The starting design was a 76-residue minibinder against bacterial PurQ, a subunit of phosphoribosylformylglycinamidine synthase, and it sat on the target mainly through its third and fourth helices.

Target sequence: MKAGVIVYPGSNCDRDAFYALKLAGFKPYFVSTKDNLDNFELVILPGGFSYGDYLRPGAVSARESSNVKKFAENGGFVLGICNGFQILVEMGLLPGGLLQNKNGKFICETVELEVVNNETPFTLMYKKGEVIKLPIAHGFGRYVIDKQPNVVFKYKEDVNGSEQNIAGIINGNILGMMPHPERAVEKILGSDDGIKLFKSLYEYIRGGKK

Starting binder sequence: SRSEAYYRQLMEARRKLERKFPGDPSLARLKKNLEAARGKSVDQQRRLFEQGVWAAMASNPALAMEMEGLAGEINR

In silico complex, binder last:
């Protein structure tokens, strides 16, 4: 099962997504915003704060990601992490908005999330209400609602001013989330609670092909 | 080994940050994470280093500019 990881200039989190996919059993490939995506089961818009992207979220990257929009609209699985979630919102593939954190500060810490919906392709291996630990690293992570989304993850505490403590949402086969599951796939970074997200999708796709 | 050579590059980058920001408590996670990175794979060392740098930048944004200069040296 092939998975694509979009490479945006200056990003390092594409490598983490690649590694997480490999651990989960996908064949990961680095791809560009110009590549044909038809042969992939999953495309990840990698999260992460590059050293140069500290102050400006990815509106420019959204304009350059039309291949992802076509892939998603054709029913492909898409995961947008951090900046990738912002890109999906900018493309209109996910509802709402992501604004500057409530106190204007960049936040980098491990936070607790509740899995409020375990009936998605990305969450089958989690228990409903399970509390998981994922790292966050963002300055523009405050989710605001324009229409009620399908919520998958909520922050346990108010970490950035997100409405309803929303940390992650789904629209069909498209998941967007601010926390970094790709940096929580081995306990060496403090948590491996993110690996089940990638394995859930792997098993969902593999089971659907039987 | 490739793993030991990479570790030396990360330690040199940490030393450069400490010289630029002497006694800065924002580097505490980076120092802890590099201790944990000893003897690990190149990929594990990179992820620990980056986590430490991101934590430092959250406490001291001036580190972002300094890390732009160091990033090219580490991944050579």
């Amino acid at each position: 099962m092939k998975a694509g990881v979009i490479v945006y200039p200056g990003s390092n989190c594409d490598r983490d997504a690649f590694y997480a996919l490999k651990l989960a059993g996908f064949k990961p490939y680095f791809v560009s915003t110009k590549d044909n995506l038809d042969n992939f089961e999953l495309v990840i818009l990698p999260g992460g704060f590059s050293y140069g992207d500290y102050l400006r979220p990815g509106a420019v990257s959204a304009r350059e990601s039309s291949n992802v929009k076509k892939f998603a609209e054709n029913g492909g699985f898409v995961l947008g992490i951090c900046n990738g979630f912002q890109i999906l919102v900018e493309m209109g593939l996910l509802p709402g908005g992501l604004l500057q954190n409530k106190n204007g500060k960049f936040i980098c810490e491990t936070v607790e999330l509740e899995v409020v919906n375990n009936e998605t392709p990305f969450t089958l291996m989690y228990k409903k209400g399970e509390v998981i630990k994922l790292p966050i690293a963002h300055g523009f992570g405050r989710y605001v609602i324009d229409k009620q989304p399908n919520v998958v993850f909520k922050y346990k505490e108010d970490v950035n001013g997100s409405e309803q403590n929303i940390a992650g949402i789904i629209n069909g086969n498209i998941l967007g989330m601010m926390p970094h599951p790709e940096r929580a796939v081995e306990k060496i970074l403090g948590s491996d609670d993110g690996i089940k997200l990638f394995k859930s999708l792997y098993e969902y796709i593999r089971g659907g092909k039987k | 080994s490739r793993s030991e050579a990479y570790y030396r590059q990360l330690m040199e980058a940490r030393r450069k940050l400490e010289r630029k920001f002497p006694g800065d408590p924002s580097l505490a996670r980076l120092k802890k994470n590099l201790e944990a990175a000893r003897g690990k794979s190149v990929d594990q060392q990179r992820r620990l280093f980056e986590q430490g740098v991101w934590a430092a930048m959250a406490s001291n944004p001036a580190l972002a500019m300094e890390m732009e200069g160091l990033a090219g040296e580490i991944n050579r």

On helix 3, R46 and R47 formed salt bridges with the target's D16 and E186, while W54 packed among target C13, F49, C108, A137 and R183. Helix 4 lay against the target loop around Y51. All structures were models, and every gain, loss or tie in binding was computed rather than measured.

## Design 1: A36E+E50W+A55E

The binder's A36, on helix 2, had no stable target contact. On helix 3, E50 formed a salt bridge with target R183 but sat near the like-charged D16, and A55 grazed target C108.

Together the substitutions were predicted to strengthen binding, and this became the baseline. The binder shifted, with W50 packing on target N12 and both W54 and M57 reaching target F106. E36 made no lasting contact, and E55 still only grazed C108. Trading an acid near D16 for a broad aromatic surface may have helped, but no substitution was tested alone.

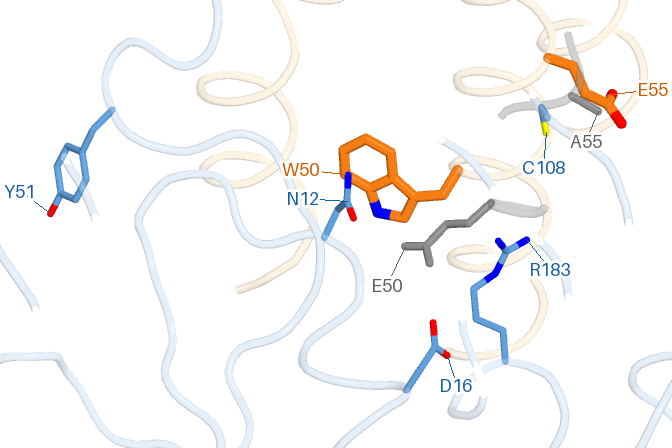
E50W and A55E near target N12, D16, C108 and R183, with old side chains gray, new ones orange and target residues blue. Only one of the repeated predictions is pictured each time, with dashes for its possible hydrogen bonds; some don't hold up in repeat predictions, and the text doesn't count them.

## Design 2: Q44L

In the shifted pose, Q44 on binder helix 3 had no steady partner. Predicted affinity increased with leucine, which was carried forward.

L44 packed on target L189, a natural pairing of two nonpolar side chains that probably helped seat this end of the helix. The binder's R47 also regained contact with target Y19, and N75 hydrogen-bonded to the backbone of target N12.

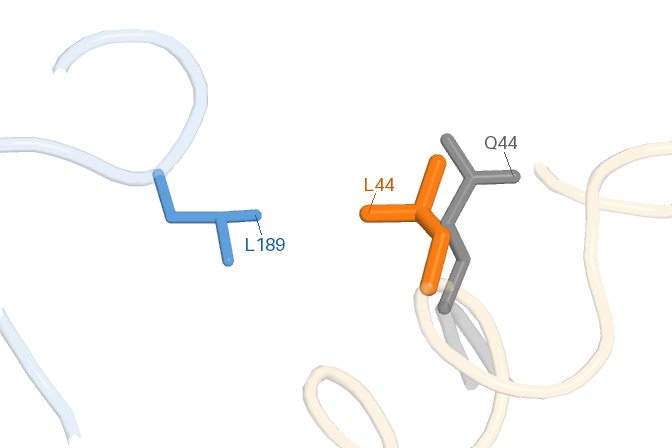
Q44L beside target L189.

## Design 3: E68R

E68, on binder helix 4, packed on target P9 and S50 and hydrogen-bonded to the backbone of target Y51. The arginine version was predicted to bind much more weakly.

R68 spread over target P9, G10, F49, S50 and Y51 and bonded to the F49 backbone, but the binder's R76 lost its backbone bonds to target Y8 and S11. Arginine donates hydrogen bonds where glutamate accepts them, so the wider contact probably could not replace the original bond.

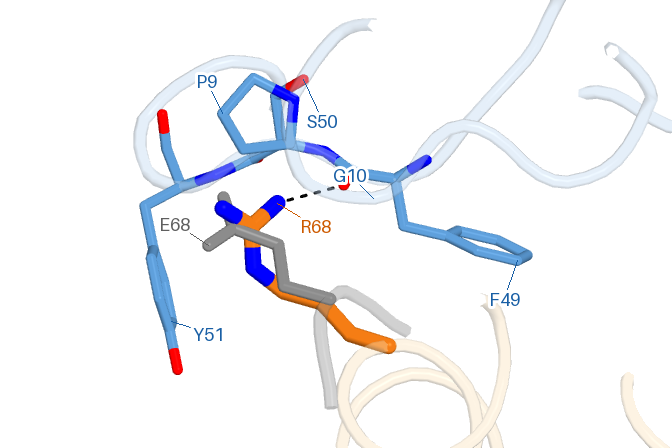
E68R with target P9, G10, F49, S50 and Y51.

## Design 4: E68Q

The same glutamate, bonded to the target's Y51 backbone, was changed to its neutral amide. Predicted affinity decreased sharply, and no reliable binding mode emerged.

That left no new contacts to interpret. Since glutamine is nearly the same shape, the result suggested that the charged carboxylate itself mattered.

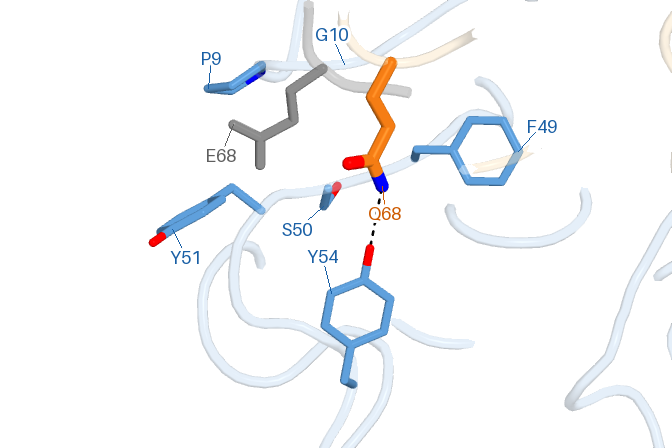
E68Q near target P9, F49, S50 and Y51.

## Design 5: W54Y+A58I+A71S

The binder's W54 packed on target N12, C13, A137 and R183. A58 brushed target F106, and A71, on helix 4, rested on target G10.

This combination scored below the baseline in the predictions. The new tyrosine hydrogen-bonded to N12 and packed on F106, A137 and R183, but no longer on C13. I58 reached target C108, and S71 bonded to the backbone of target G10 and S11. The added bonds may not have repaid the cost of burying hydroxyls or shrinking the ring, though the three effects could not be separated.

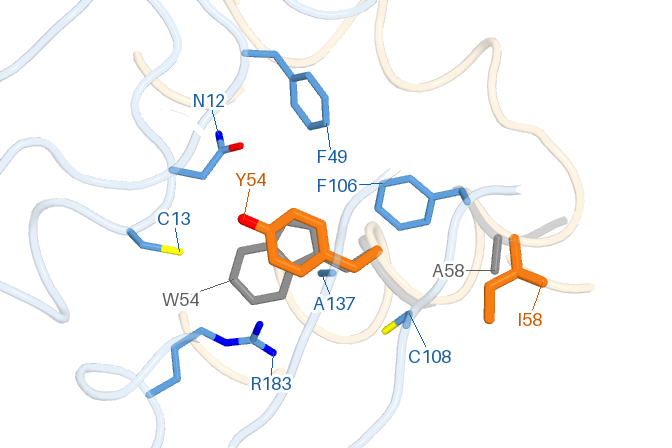
W54Y and A58I among target N12, C13, F106, C108, A137 and R183.

## Design 6: Q51W

Q51, on binder helix 3, hydrogen-bonded to target R183. Tryptophan here was predicted to be very harmful.

W51 packed on target C108, P135, A137 and R183, but the hydrogen bond was gone and the binder moved. Its W54 lost contact with R183, and its R47 left target L189. The new ring apparently competed for the surface that W54 already used.

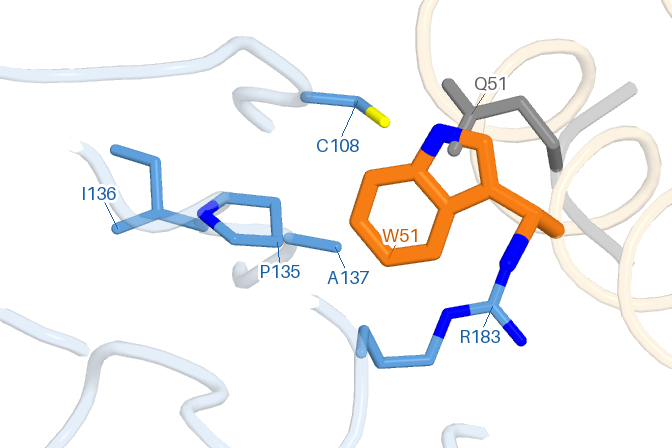
Q51W against target C108, P135, A137 and R183.

## Design 7: E55W

The binder's E55 made only glancing contact with target C108. Replacing it with tryptophan was predicted to weaken binding greatly.

W55 touched C108 just as lightly, yet the pose changed, and on helix 4 M67 came off target F49 and E68 off target P9. The ring seemed to disturb the fit while finding nothing to pack into, although its own contacts did not show how.

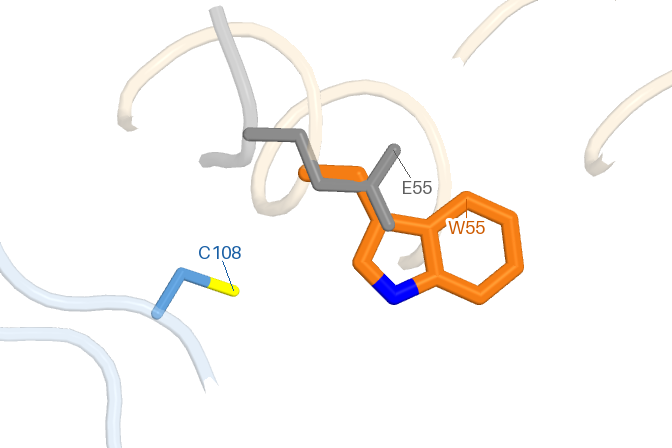
E55W next to target C108.

## Design 8: L48A

L48, on binder helix 3, had lain against target I188 and L189 at the start but had no persistent contact in the baseline. The alanine version was predicted to bind much more tightly and became the new baseline.

A48 made no steady contact either. Elsewhere, the binder's W54 regained target C108, and R47 packed on target D16 while giving up Y19 and E186. Removing an unused bulky side chain may have let the helix settle, but the contacts did not explain so large a gain.

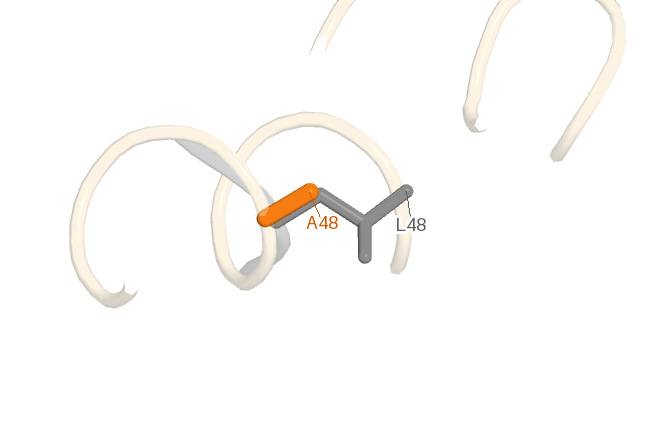
L48A, with no target residue near enough to be drawn.

## Design 9: E68R

Arginine was tried again, now with L48A present. Here the binder's E68 packed on target P9 and still bonded to the Y51 backbone.

The design was predicted to bind more weakly than the baseline. R68 touched target P9 and G10 without any hydrogen bond, again consistent with a need for an acceptor at this position.

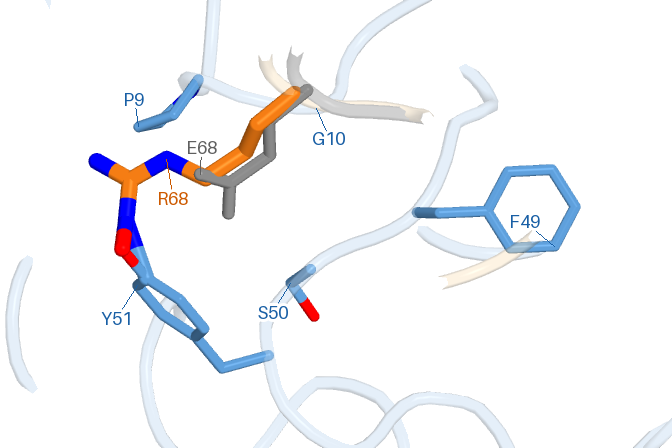
E68R beside target P9, G10 and Y51.

## Design 10: E68T

Next, threonine replaced the binder's E68 at its contact with target P9 and Y51. The computed result fell far below the baseline.

T68 packed on target Y51 but did not bond to its backbone, probably being too short. The binder slid into another arrangement, with its N33 and E36 against target L189 and its A64 no longer on target F49.

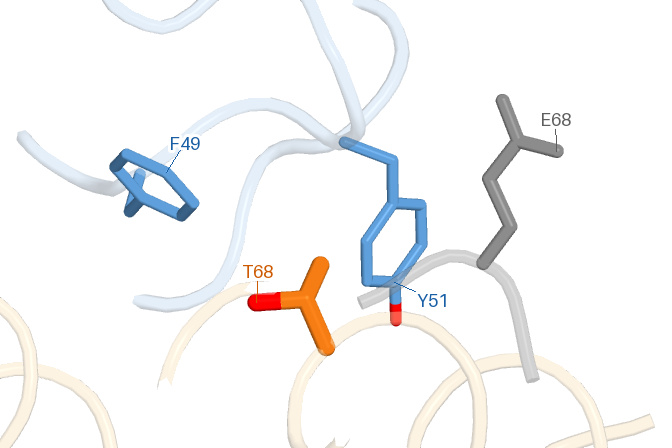
E68T near target F49 and Y51, with the old binder laid onto the new pose.

## Design 11: Q51M+W54F+E55A

On binder helix 3, Q51 bonded to target R183, W54 packed on target N12, C13, F106, C108, A137 and R183, and E55 skimmed C108.

The set was predicted to weaken binding severely. In a shifted pose, M51 lay on target L189, and A55 still barely reached C108. F54 kept much of the tryptophan's site and added target F49, but lost N12 and F106. Both the missing hydrogen bond and the smaller ring were plausible causes, and neither was isolated.

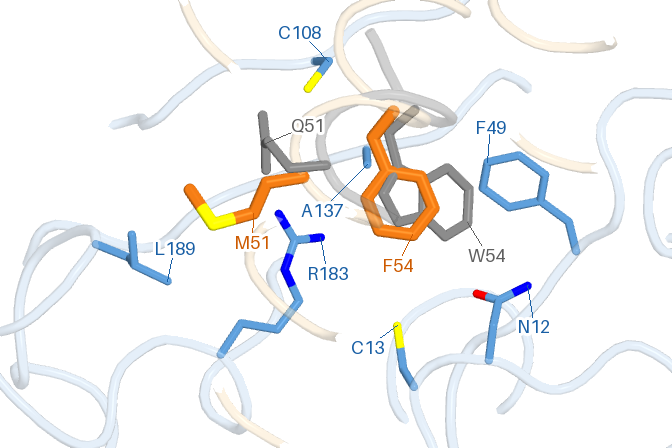
W54F and Q51M with target N12, C13, F49, C108, A137, R183 and L189.

## Design 12: L44M

In this baseline, the binder's L44 only lightly touched target I188 and L189. Methionine was predicted to be harmless but about equal, so leucine stayed.

M44 packed on L189, while the binder's R47 stopped packing on target D16. This edge of the interface appeared to accept either nonpolar side chain.

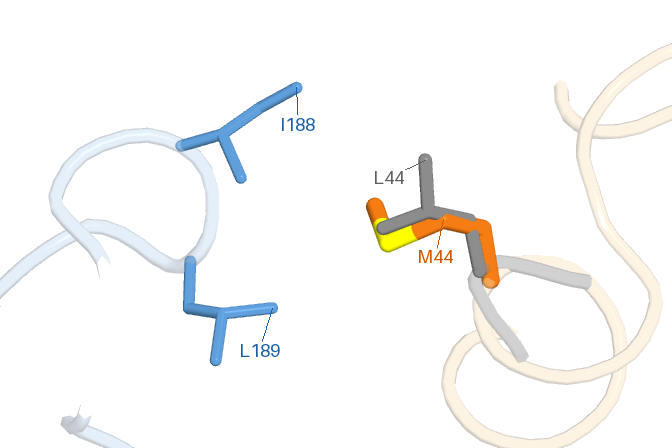
L44M beside target I188 and L189.

## Design 13: E55A+A64I+E68L

The binder's E55 grazed target C108, A64 packed on target F49, and E68 held the target's Y51 backbone. Predicted affinity dropped steeply, and the modelling found no trustworthy placement.

Leucine cannot make the glutamate's hydrogen bond, which fitted the earlier results at position 68. Crowding by I64 or the loss of E55 could also have contributed.

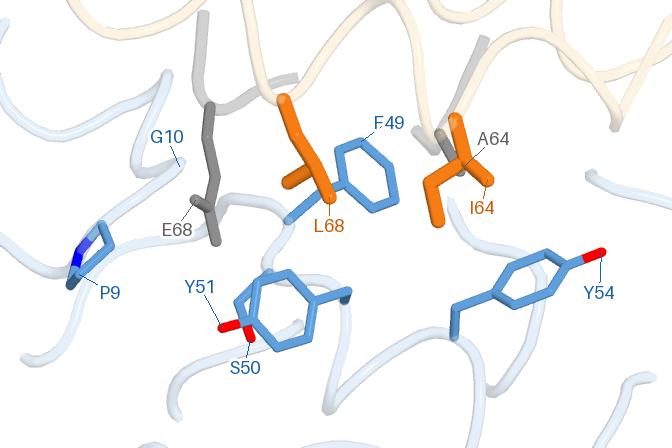
E68L and A64I near target P9, F49, Y51 and Y54.

## Design 14: A58Y

A58, on binder helix 3, was just within reach of target F106. Tyrosine was predicted to be strongly harmful, and it gave no dependable model of the complex.

There may have been too little room for a ring near F106, though without a reliable structure that remained a guess.

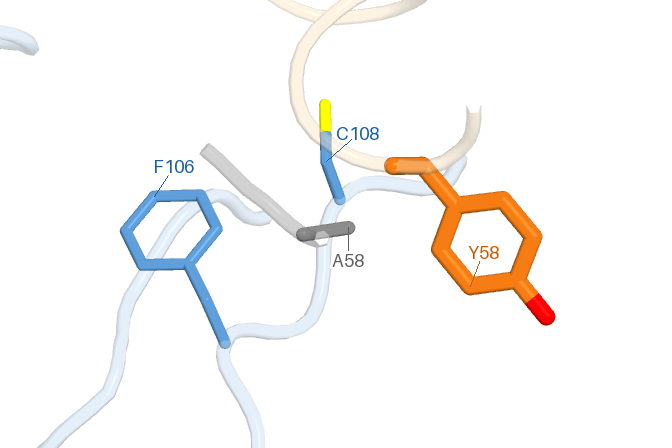
A58Y near target F106 and C108.

## Design 15: E68M

Methionine took the place of the binder's E68, which packed on target P9 and bonded to the Y51 backbone. This design was predicted to bind far more weakly.

M68 packed on target F49 instead, and the binder shifted much as it had with threonine, bringing N33 and E36 onto target L189. A long, flexible side chain apparently could not hold the pose without the carboxylate.

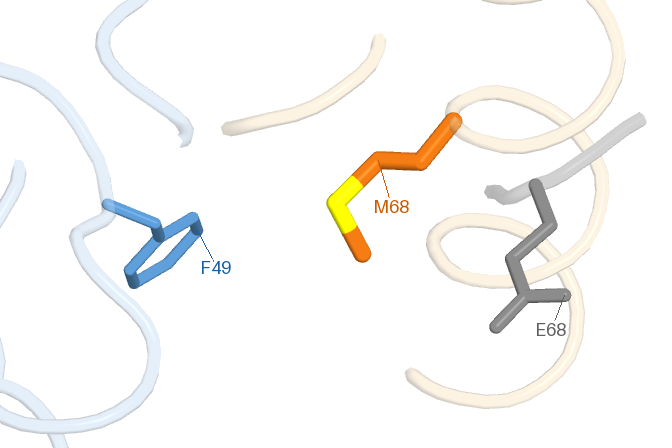
E68M near target F49, with the old binder overlaid on the new pose.

## The best design and what the target wants

Design 8 was the best overall, carrying A36E+Q44L+L48A+E50W+A55E. It was predicted to bind much more tightly than the starting design, with a confidently modelled interface.

Final binder sequence: SRSEAYYRQLMEARRKLERKFPGDPSLARLKKNLEEARGKSVDLQRRAFWQGVWEAMASNPALAMEMEGLAGEINR

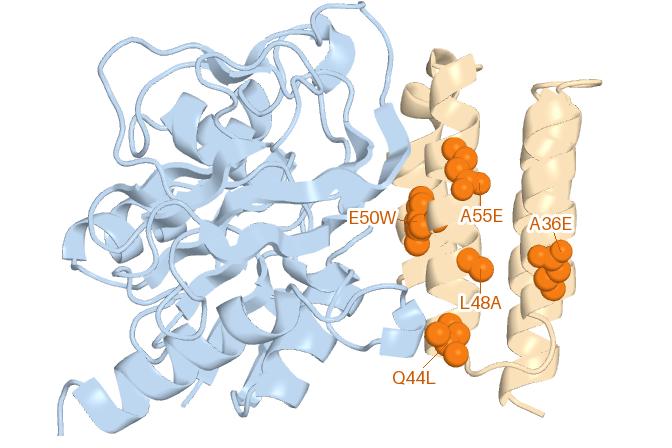
The final complex, with the target pale blue, the binder pale orange and the side chains that differ from the start as orange spheres.

The predictions most clearly favored glutamate at binder position 68, bonded to the target's Y51 backbone. Arginine, glutamine, threonine and methionine each lowered predicted affinity there. On helix 3, they favored W54 spanning the target surface from N12 and C13 to C108 and R183, with Q51 bonded to R183 and W50 on N12. The evidence for both tryptophans came only from combined substitutions.

Around that core, the models favored leucine or methionine at binder position 44, near target L189, and alanine over leucine at 48. The binder's R46 and R47 paired with target D16, M57 and M67 packed on target F49, and N75 and R76 bonded to the target backbone, though none of these was varied.

The predictions argued against large aromatics at binder positions 51, 55 and 58, and against giving up the hydrogen bonds of Q51 or E68 in exchange for more packing.